Side-chain swaps in a nanobody against a Pezizomycotina DUF718 domain protein

The nanobody covers a largely helical surface of its target, a DUF718 domain protein from Pezizomycotina. Methionines, alanines and a loop tryptophan supply nonpolar area, accompanied by glutamates, a lysine and an arginine. All structures and binding changes described here come from a computational model, and none is measured.

Target sequence: MAPVRRIAQIVHLKPSAVEAYKECHANVWPEVLQQIKECNIRDYSIFFDNERTLFATFKYVGDDYEADMEKMRANPRVREWWAMTDGMQESPIPGAVSSAEGSGWWKVLDEVFYTD

Starting nanobody: QGQLVESGGGLVQPGGSLRLSCADAGDTFRIVMMAWYRQAPGKERELVARIISGTFIDYADFVKGRFTISRDNAKSTLYLQMNSLKPEDTAMYYCARIDYDPERKKTNFYWGQGTRVTVSA

Predicted structure:
């Protein structure tokens, strides 16, 4: 009943990083998982097309998205995680800096259909 | 717990080479990342090179092919081969490791004490 924001995003994965990326996500750091949950992110999935594109989706169930994202950016463990994963990725956003800095790293997509 | 000990620093002329070593004397669980960082006087610490999951190697842009990171698993030693050294490479060089302890569900971050590299005529 409460409004839920659904977000979908893409980023490109460097071909040389495919195996490392998969291994890292088989064992995501517990501190990162906890921060995701505390920041009201649910149903978080990352898909890979086995070519170059990572597709992420999640639901945001909190009250203040900007405040929650600021908490995430301030977490030292999340920043270390992002520094590692950013290095394996290439942002499709011109002029992107990193997941932690600037105006974005993953490109947000429009939702064109949803059903529960 | 892990202790990291760097060695191999010293004074070298521009164009010279050095090989840094980082001995890992502690217990390890699953090594997520091993890396070299550096810090010049008055500057922030910056990444030089890293190995992620033992399979992906990432270099800072300023390296430009001059440095090579590698690991000898049998000796539990991380190396940084530094060639074509420049005065701007003068810094303290630090070894870093991230591992994952599945029993405690915790990531551990370790830093060495550093080894000094000075590049001057």
């Amino acid at each position: 009943m409460a409004p839920v924001r659904r977000i979908a995003q893409i980023v490109h994965l460097k071909p040389s990083a495919v195996e490392a990326y998969k291994e890292c996500h088989a064992n995501v750091w517990p501190e990162v998982l906890q921060q995701i949950k505390e920041c009201n992110i649910r149903d978080y999935s990352i898909f890979f097309d086995n070519e170059r594109t990572l597709f992420a989706t999640f639901k945001y169930v909190g009250d203040d998205y900007e405040a929650d994202m600021e908490k995430m950016r301030a977490n030292p463990r999340v920043r270390e995680w992002w520094a590692m994963t950013d290095g394996m990725q290439e942002s499709p956003i011109p002029g992107a800096v990193s997941s932690a800095e600037g105006s974005g790293w993953w490109k947000v997509l429009d939702e064109v259909f949803y059903t529960d | 717990q892990g202790q990291l000990v760097e060695s191999g620093g010293g004074l070298v002329q521009p164009g010279g080479s050095l090989r840094l070593s980082c001995a890992d004397a502690g217990d390890t669980f699953r090594i997520v990342m091993m890396a070299w960082y550096r810090q010049a006087p008055g500057k922030e610490r910056e990444l030089v090179a890293r190995i992620i999951s033992g399979t992906f190697i990432d270099y800072a842009d300023f390296v430009k092919g001059r440095f090579t990171i590698s690991r000898d698993n049998a000796k539990s030693t991380l190396y940084l081969q530094m060639n074509s050294l420049k005065p701007e490479d003068t810094a303290m060089y630090y070894c870093a490791r991230i591992d994952y302890d599945p029993e405690r569900k915790k990531t551990n971050f370790y830093w060495g004490q550093g080894t000094r590299v000075t590049v001057s005529a």

Numbering runs sequentially along each chain and follows no antibody scheme. In the starting design, which is the first lead, CDR1 touches target W29 and M84. CDR2 lies across target S16 to E23 and A83 to M88, while CDR3 meets target W29, P30, E31, R77 and E80. Every swap is made in the binder, and each design is built on the current lead.

1. With Y to I at position 100 and T to H at position 107, predicted binding falls far below that of the starting design. In the original CDR3, Y100 rests on target P30, while T107 touches target W29 and hydrogen-bonds to E31. The variant cannot be placed reliably, so disruption of these contacts is only a possible explanation.

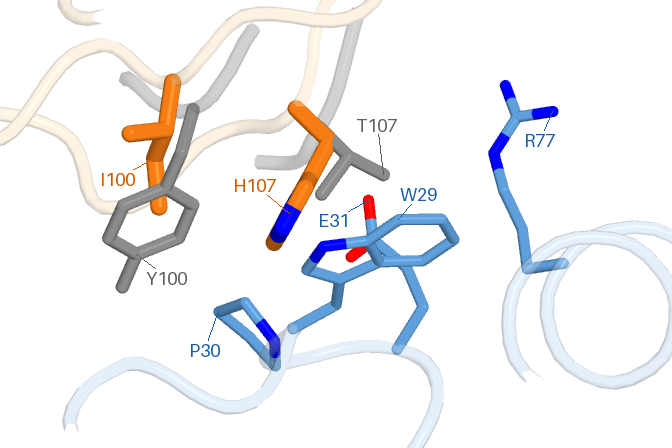
Y to I at position 100 and T to H at position 107 are overlaid on the earlier pose near target W29, P30 and E31, with old side chains gray, new ones orange and target residues blue. Only one of the repeated predictions is pictured each time, with dashes for its possible hydrogen bonds; the description keeps to bonds found in a majority of the models.

2. The design with R to K at position 30 and N to Y at position 108 gains predicted strength over the current lead. In CDR1, R30 only grazes target N27, whereas K30 lies against target E23 and forms a salt bridge with it. Position 108 makes no stable contact either way, so the charge pair is the likelier cause, although neither swap is isolated. Both are carried forward.

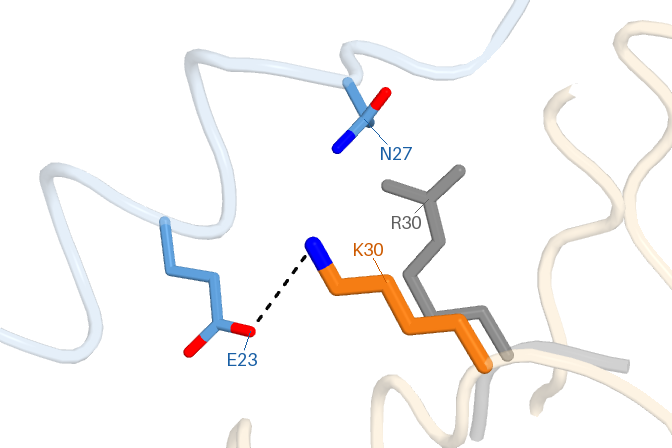
R to K at position 30 is shown with target E23 and N27.

3. Here R to I at position 50, I to L at position 52, T to H at position 55 and F to S at position 109 sharply lower predicted binding. In the lead, R50 hydrogen-bonds to the target A83 backbone, I52 meets target M84 and M88, T55 touches target E19, and F109 covers target W29, R77 and E80. No dependable pose emerges, but isoleucine cannot donate arginine's hydrogen bond, and serine offers little packing surface.

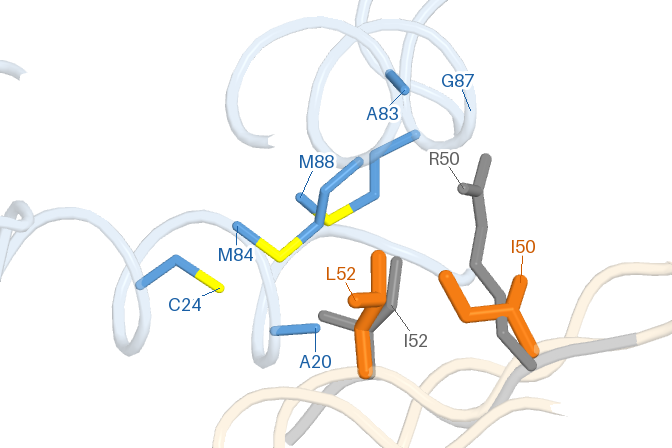
R to I at position 50 and I to L at position 52 are overlaid near target A83, M84 and M88.

4. For the binder carrying F to Y at position 56 and F to R at position 109, modelled association is strongly disfavored relative to the current lead. F56 in CDR2 sits among target K14, S16, A17, G87 and M88, and F109 in CDR3 adjoins target W29. Both sites become more polar, but without a credible pose the contacts do not explain the loss.

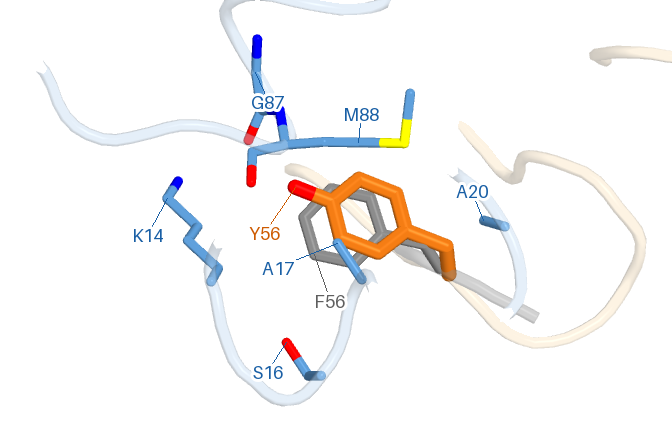
F to Y at position 56 is overlaid near target K14, G87 and M88.

5. A design combining K to W at position 30, S to M at position 53, Y to L at position 100 and T to F at position 107 is set against the current lead, and its computed binding is far inferior. Its placement is uncertain. The new side chains cannot keep the salt bridge to target E23 or the side-chain hydrogen bond to target E31, and methionine may crowd target A20 and E23, where serine fits.

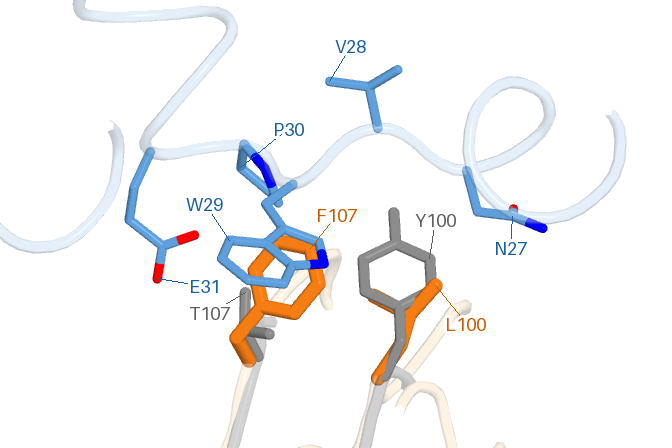
Y to L at position 100 and T to F at position 107 are overlaid along target N27 to E31.

6. The variant with Y to R at position 100 and F to R at position 109 is predicted to underperform the current lead by a wide margin. CDR3 gives up rings that rest on target N27 and P30 and on target W29, R77 and E80. Exchanging both for positive charges may cost too much packing, though the new contacts are unresolved.

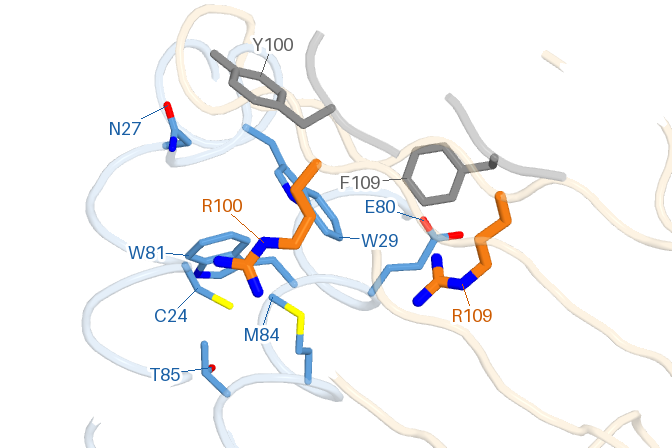
Y to R at position 100 and F to R at position 109 are overlaid near target N27, W29 and E80.

7. With I to V at position 52, F to Y at position 56, K to E at position 106 and T to V at position 107, the modelled interaction gains strength over the current lead. Y56 retains most of the ring's packing and adds hydrogen bonds to target K14 and the G87 backbone, as its hydroxyl allows. V52 keeps target M84 and M88 and also touches A20. V107 stays on target W29 but gives up the bond to E31, E106 loses a faint contact with target P30, and binder K30 packs less on target E23. The new bonds plausibly outweigh these losses, but no swap is isolated. All four enter the lead.

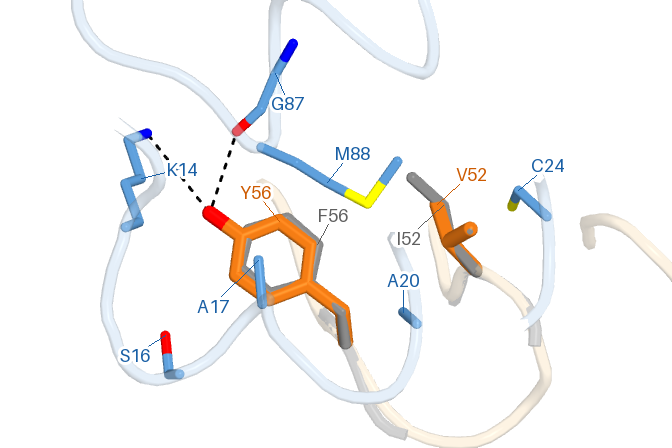
I to V at position 52 and F to Y at position 56 appear with target K14, A20, G87 and M88.

8. Here R to I at position 50 and Y to H at position 100 greatly lower expected binding. In the lead, R50 bonds to the target A83 backbone and Y100 leans on target N27. The variant has no trustworthy pose. As in design 3, losing the arginine's bond is a plausible cost that cannot be separated from the accompanying change.

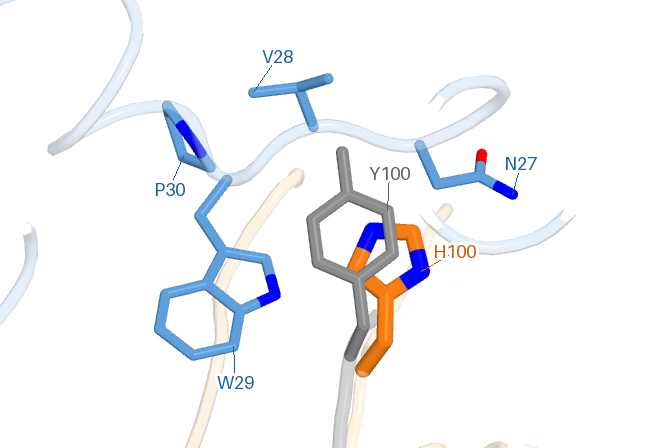
Y to H at position 100 is overlaid beside target N27 to P30.

9. For the binder carrying T to K at position 55 and Y to Q at position 56, predicted association is heavily disfavored against the current lead. T55 only brushes target E19 and A20, whereas Y56 both packs and hydrogen-bonds. Glutamine is polar but has no flat ring, which suggests lost packing, although the new arrangement is undetermined.

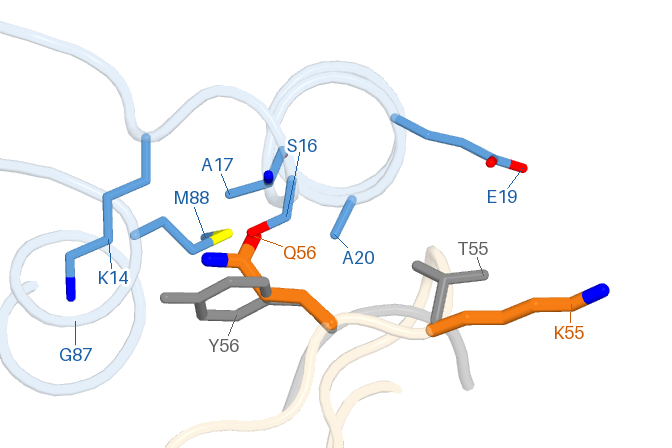
T to K at position 55 and Y to Q at position 56 are overlaid near target K14, E19 and G87.

10. When the design with Y to Q at position 56 and P to Y at position 102 is compared with the current lead, its computed binding is much poorer. P102 scarcely reaches target N27, though it may shape CDR3. Again no pose is secure, and the swap shared with design 9 casts suspicion on removing the ring at position 56.

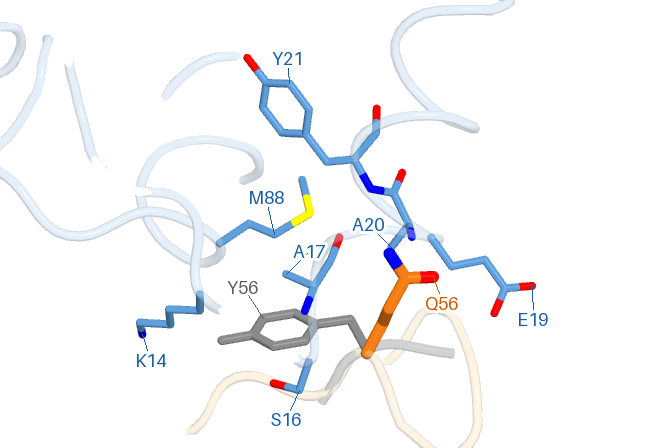
Y to Q at position 56 is overlaid near target K14, S16, A17 and M88.

11. The variant with V to W at position 32 and F to R at position 109 underperforms the current lead in predicted binding. In CDR1, W32 keeps valine's contacts with target W29 and M84 and adds C24, N27 and W81. R109 leaves target W29 for salt bridges with E31 and E80, and binder K30 regains packing on target E23. However, Y56 loses its bond to target K14, and binder D58 leaves target G87. The bulky tryptophan may shift the nanobody at the expense of CDR2.

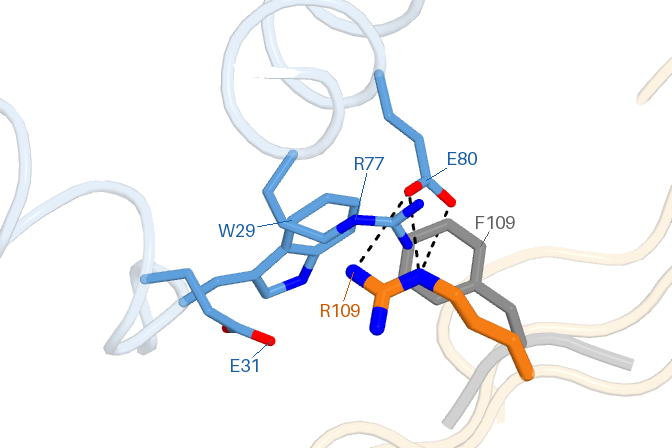
F to R at position 109 is shown with target W29, E31, R77 and E80.

12. With Y to P at position 56 alone, the modelled interaction loses much of its strength against the current lead. Proline has neither the aromatic face that covers target S16, A17, G87 and M88 nor a hydroxyl for target K14. It may also distort CDR2, and no reliable structure distinguishes these explanations.

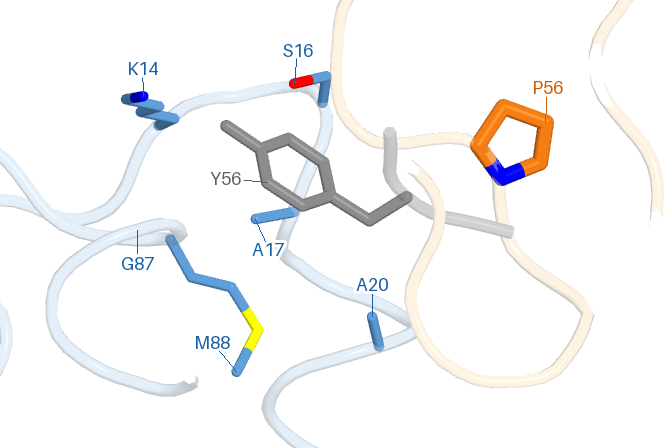
Y to P at position 56 is shown with target K14, S16, A17, G87 and M88.

13. Here F to R at position 109 alone raises predicted binding, and the design becomes the current lead. Arginine surrenders packing on target W29 but forms salt bridges with target E31 and E80, apparently outweighing the nearby positive charge of target R77. This implicates the tryptophan in design 11. The same arginine appears in designs 4 and 6, so its benefit seems to depend on the rest of the binder.

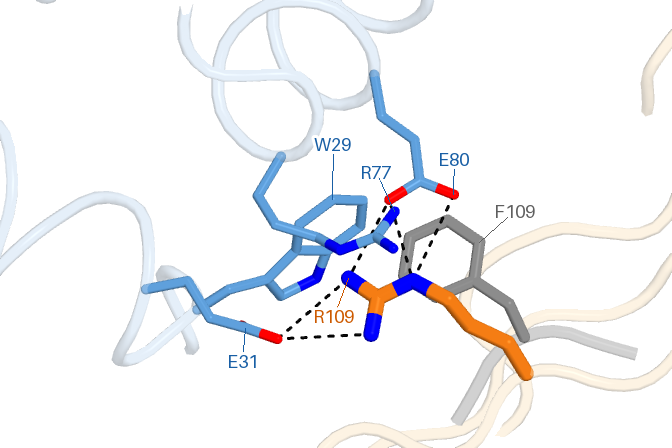
F to R at position 109 appears among target W29, E31, R77 and E80.

14. For the binder carrying K to Y at position 30 and I to V at position 98, computed association is strongly disfavored relative to the current lead. Tyrosine cannot replace lysine's salt bridge to target E23, and valine shortens a CDR3 side chain that rests on target W29 and E80. Either could matter, and the variant's pose remains unsettled.

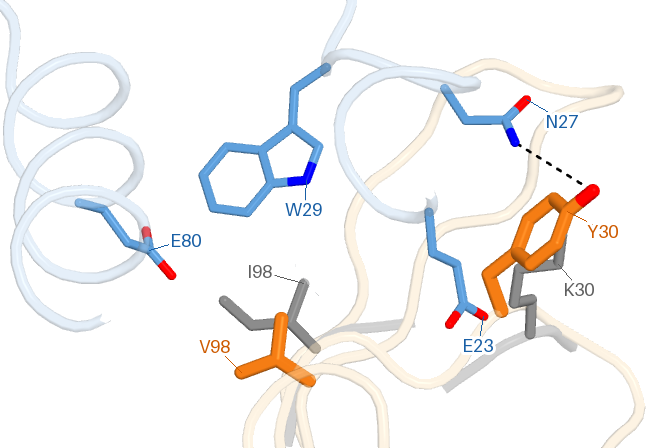
K to Y at position 30 and I to V at position 98 appear with target E23, W29 and E80.

15. The design with K to R at position 30, Y to F at position 56, Y to R at position 100 and R to D at position 109 is weighed against the current lead, and its predicted binding is far inferior. R30 loses the salt bridge to target E23, and F56 loses the bonds to target K14 and G87. D109 pairs with target R77 but abandons E31 and faces the like charge of E80. New hydrogen bonds from R100 to target N27 apparently cannot compensate.

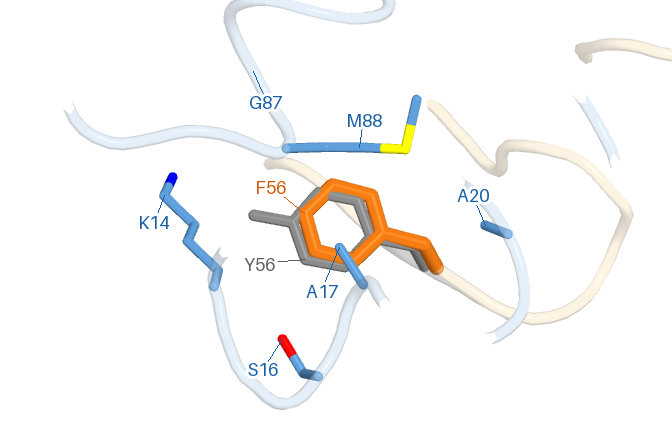
Y to F at position 56 is shown with target K14, G87 and M88.

16. With V to I at position 52, S to F at position 53, Y to F at position 56 and V to T at position 107, the design is predicted to underperform the current lead. I52 and F53 both lose target A20, with F53 lying on target E23 and C24. F56 packs without hydrogen bonds. T107 recovers its bond to target E31 while R109 loses its bridge there, suggesting that they compete for this glutamate.

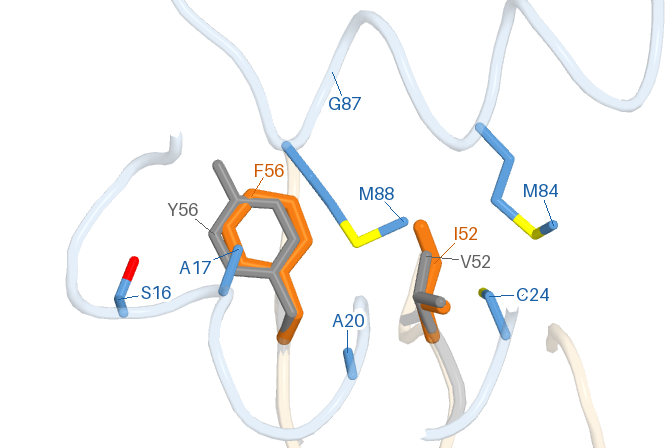
V to I at position 52 and Y to F at position 56 appear with target A20, M84, G87 and M88.

Design 13 is the best overall, with predicted binding far better than the start and an interface modelled with moderate confidence. It carries the swaps from designs 2, 7 and 13, giving K30, V52, Y56, E106, V107, Y108 and R109.

Final nanobody: QGQLVESGGGLVQPGGSLRLSCADAGDTFKIVMMAWYRQAPGKERELVARIVSGTYIDYADFVKGRFTISRDNAKSTLYLQMNSLKPEDTAMYYCARIDYDPERKEVYRYWGQGTRVTVSA

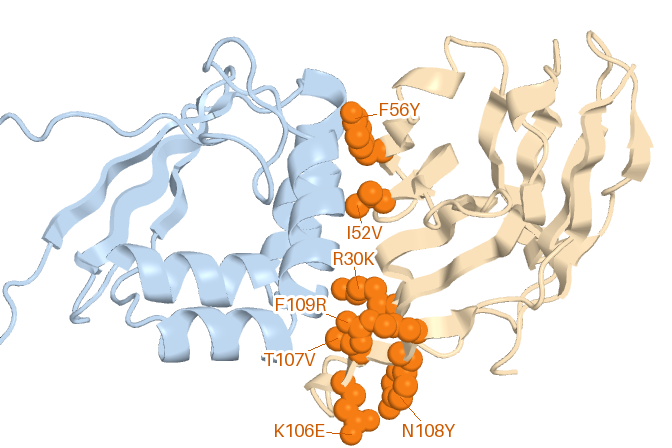
The final complex shows the target in pale blue and the binder in pale orange, with side chains that differ from the start as orange spheres.

Against this target, the predictions favor compact nonpolar packing supported by well-placed polar groups. Binder V32 and V52 meet the target's methionine patch, I98 and V107 cover target W29, Y100 rests on target N27, and a small S53 fits beside target A20. Position 56 is best served by tyrosine, which both packs and bonds to target K14 and G87. Positive side chains suit the acidic sites, with K30 facing target E23 and, in the final setting, R109 bridging target E31 and E80. Binder R50 holds the target A83 backbone.

The predictions most directly disfavor proline at position 56 and tryptophan at position 32, despite the tryptophan's added contacts. Combined swaps also caution, less conclusively, against glutamine at 56, aspartate at 109, aromatic residues at 30, bulk at 53 or 107, and replacing R50 or Y100.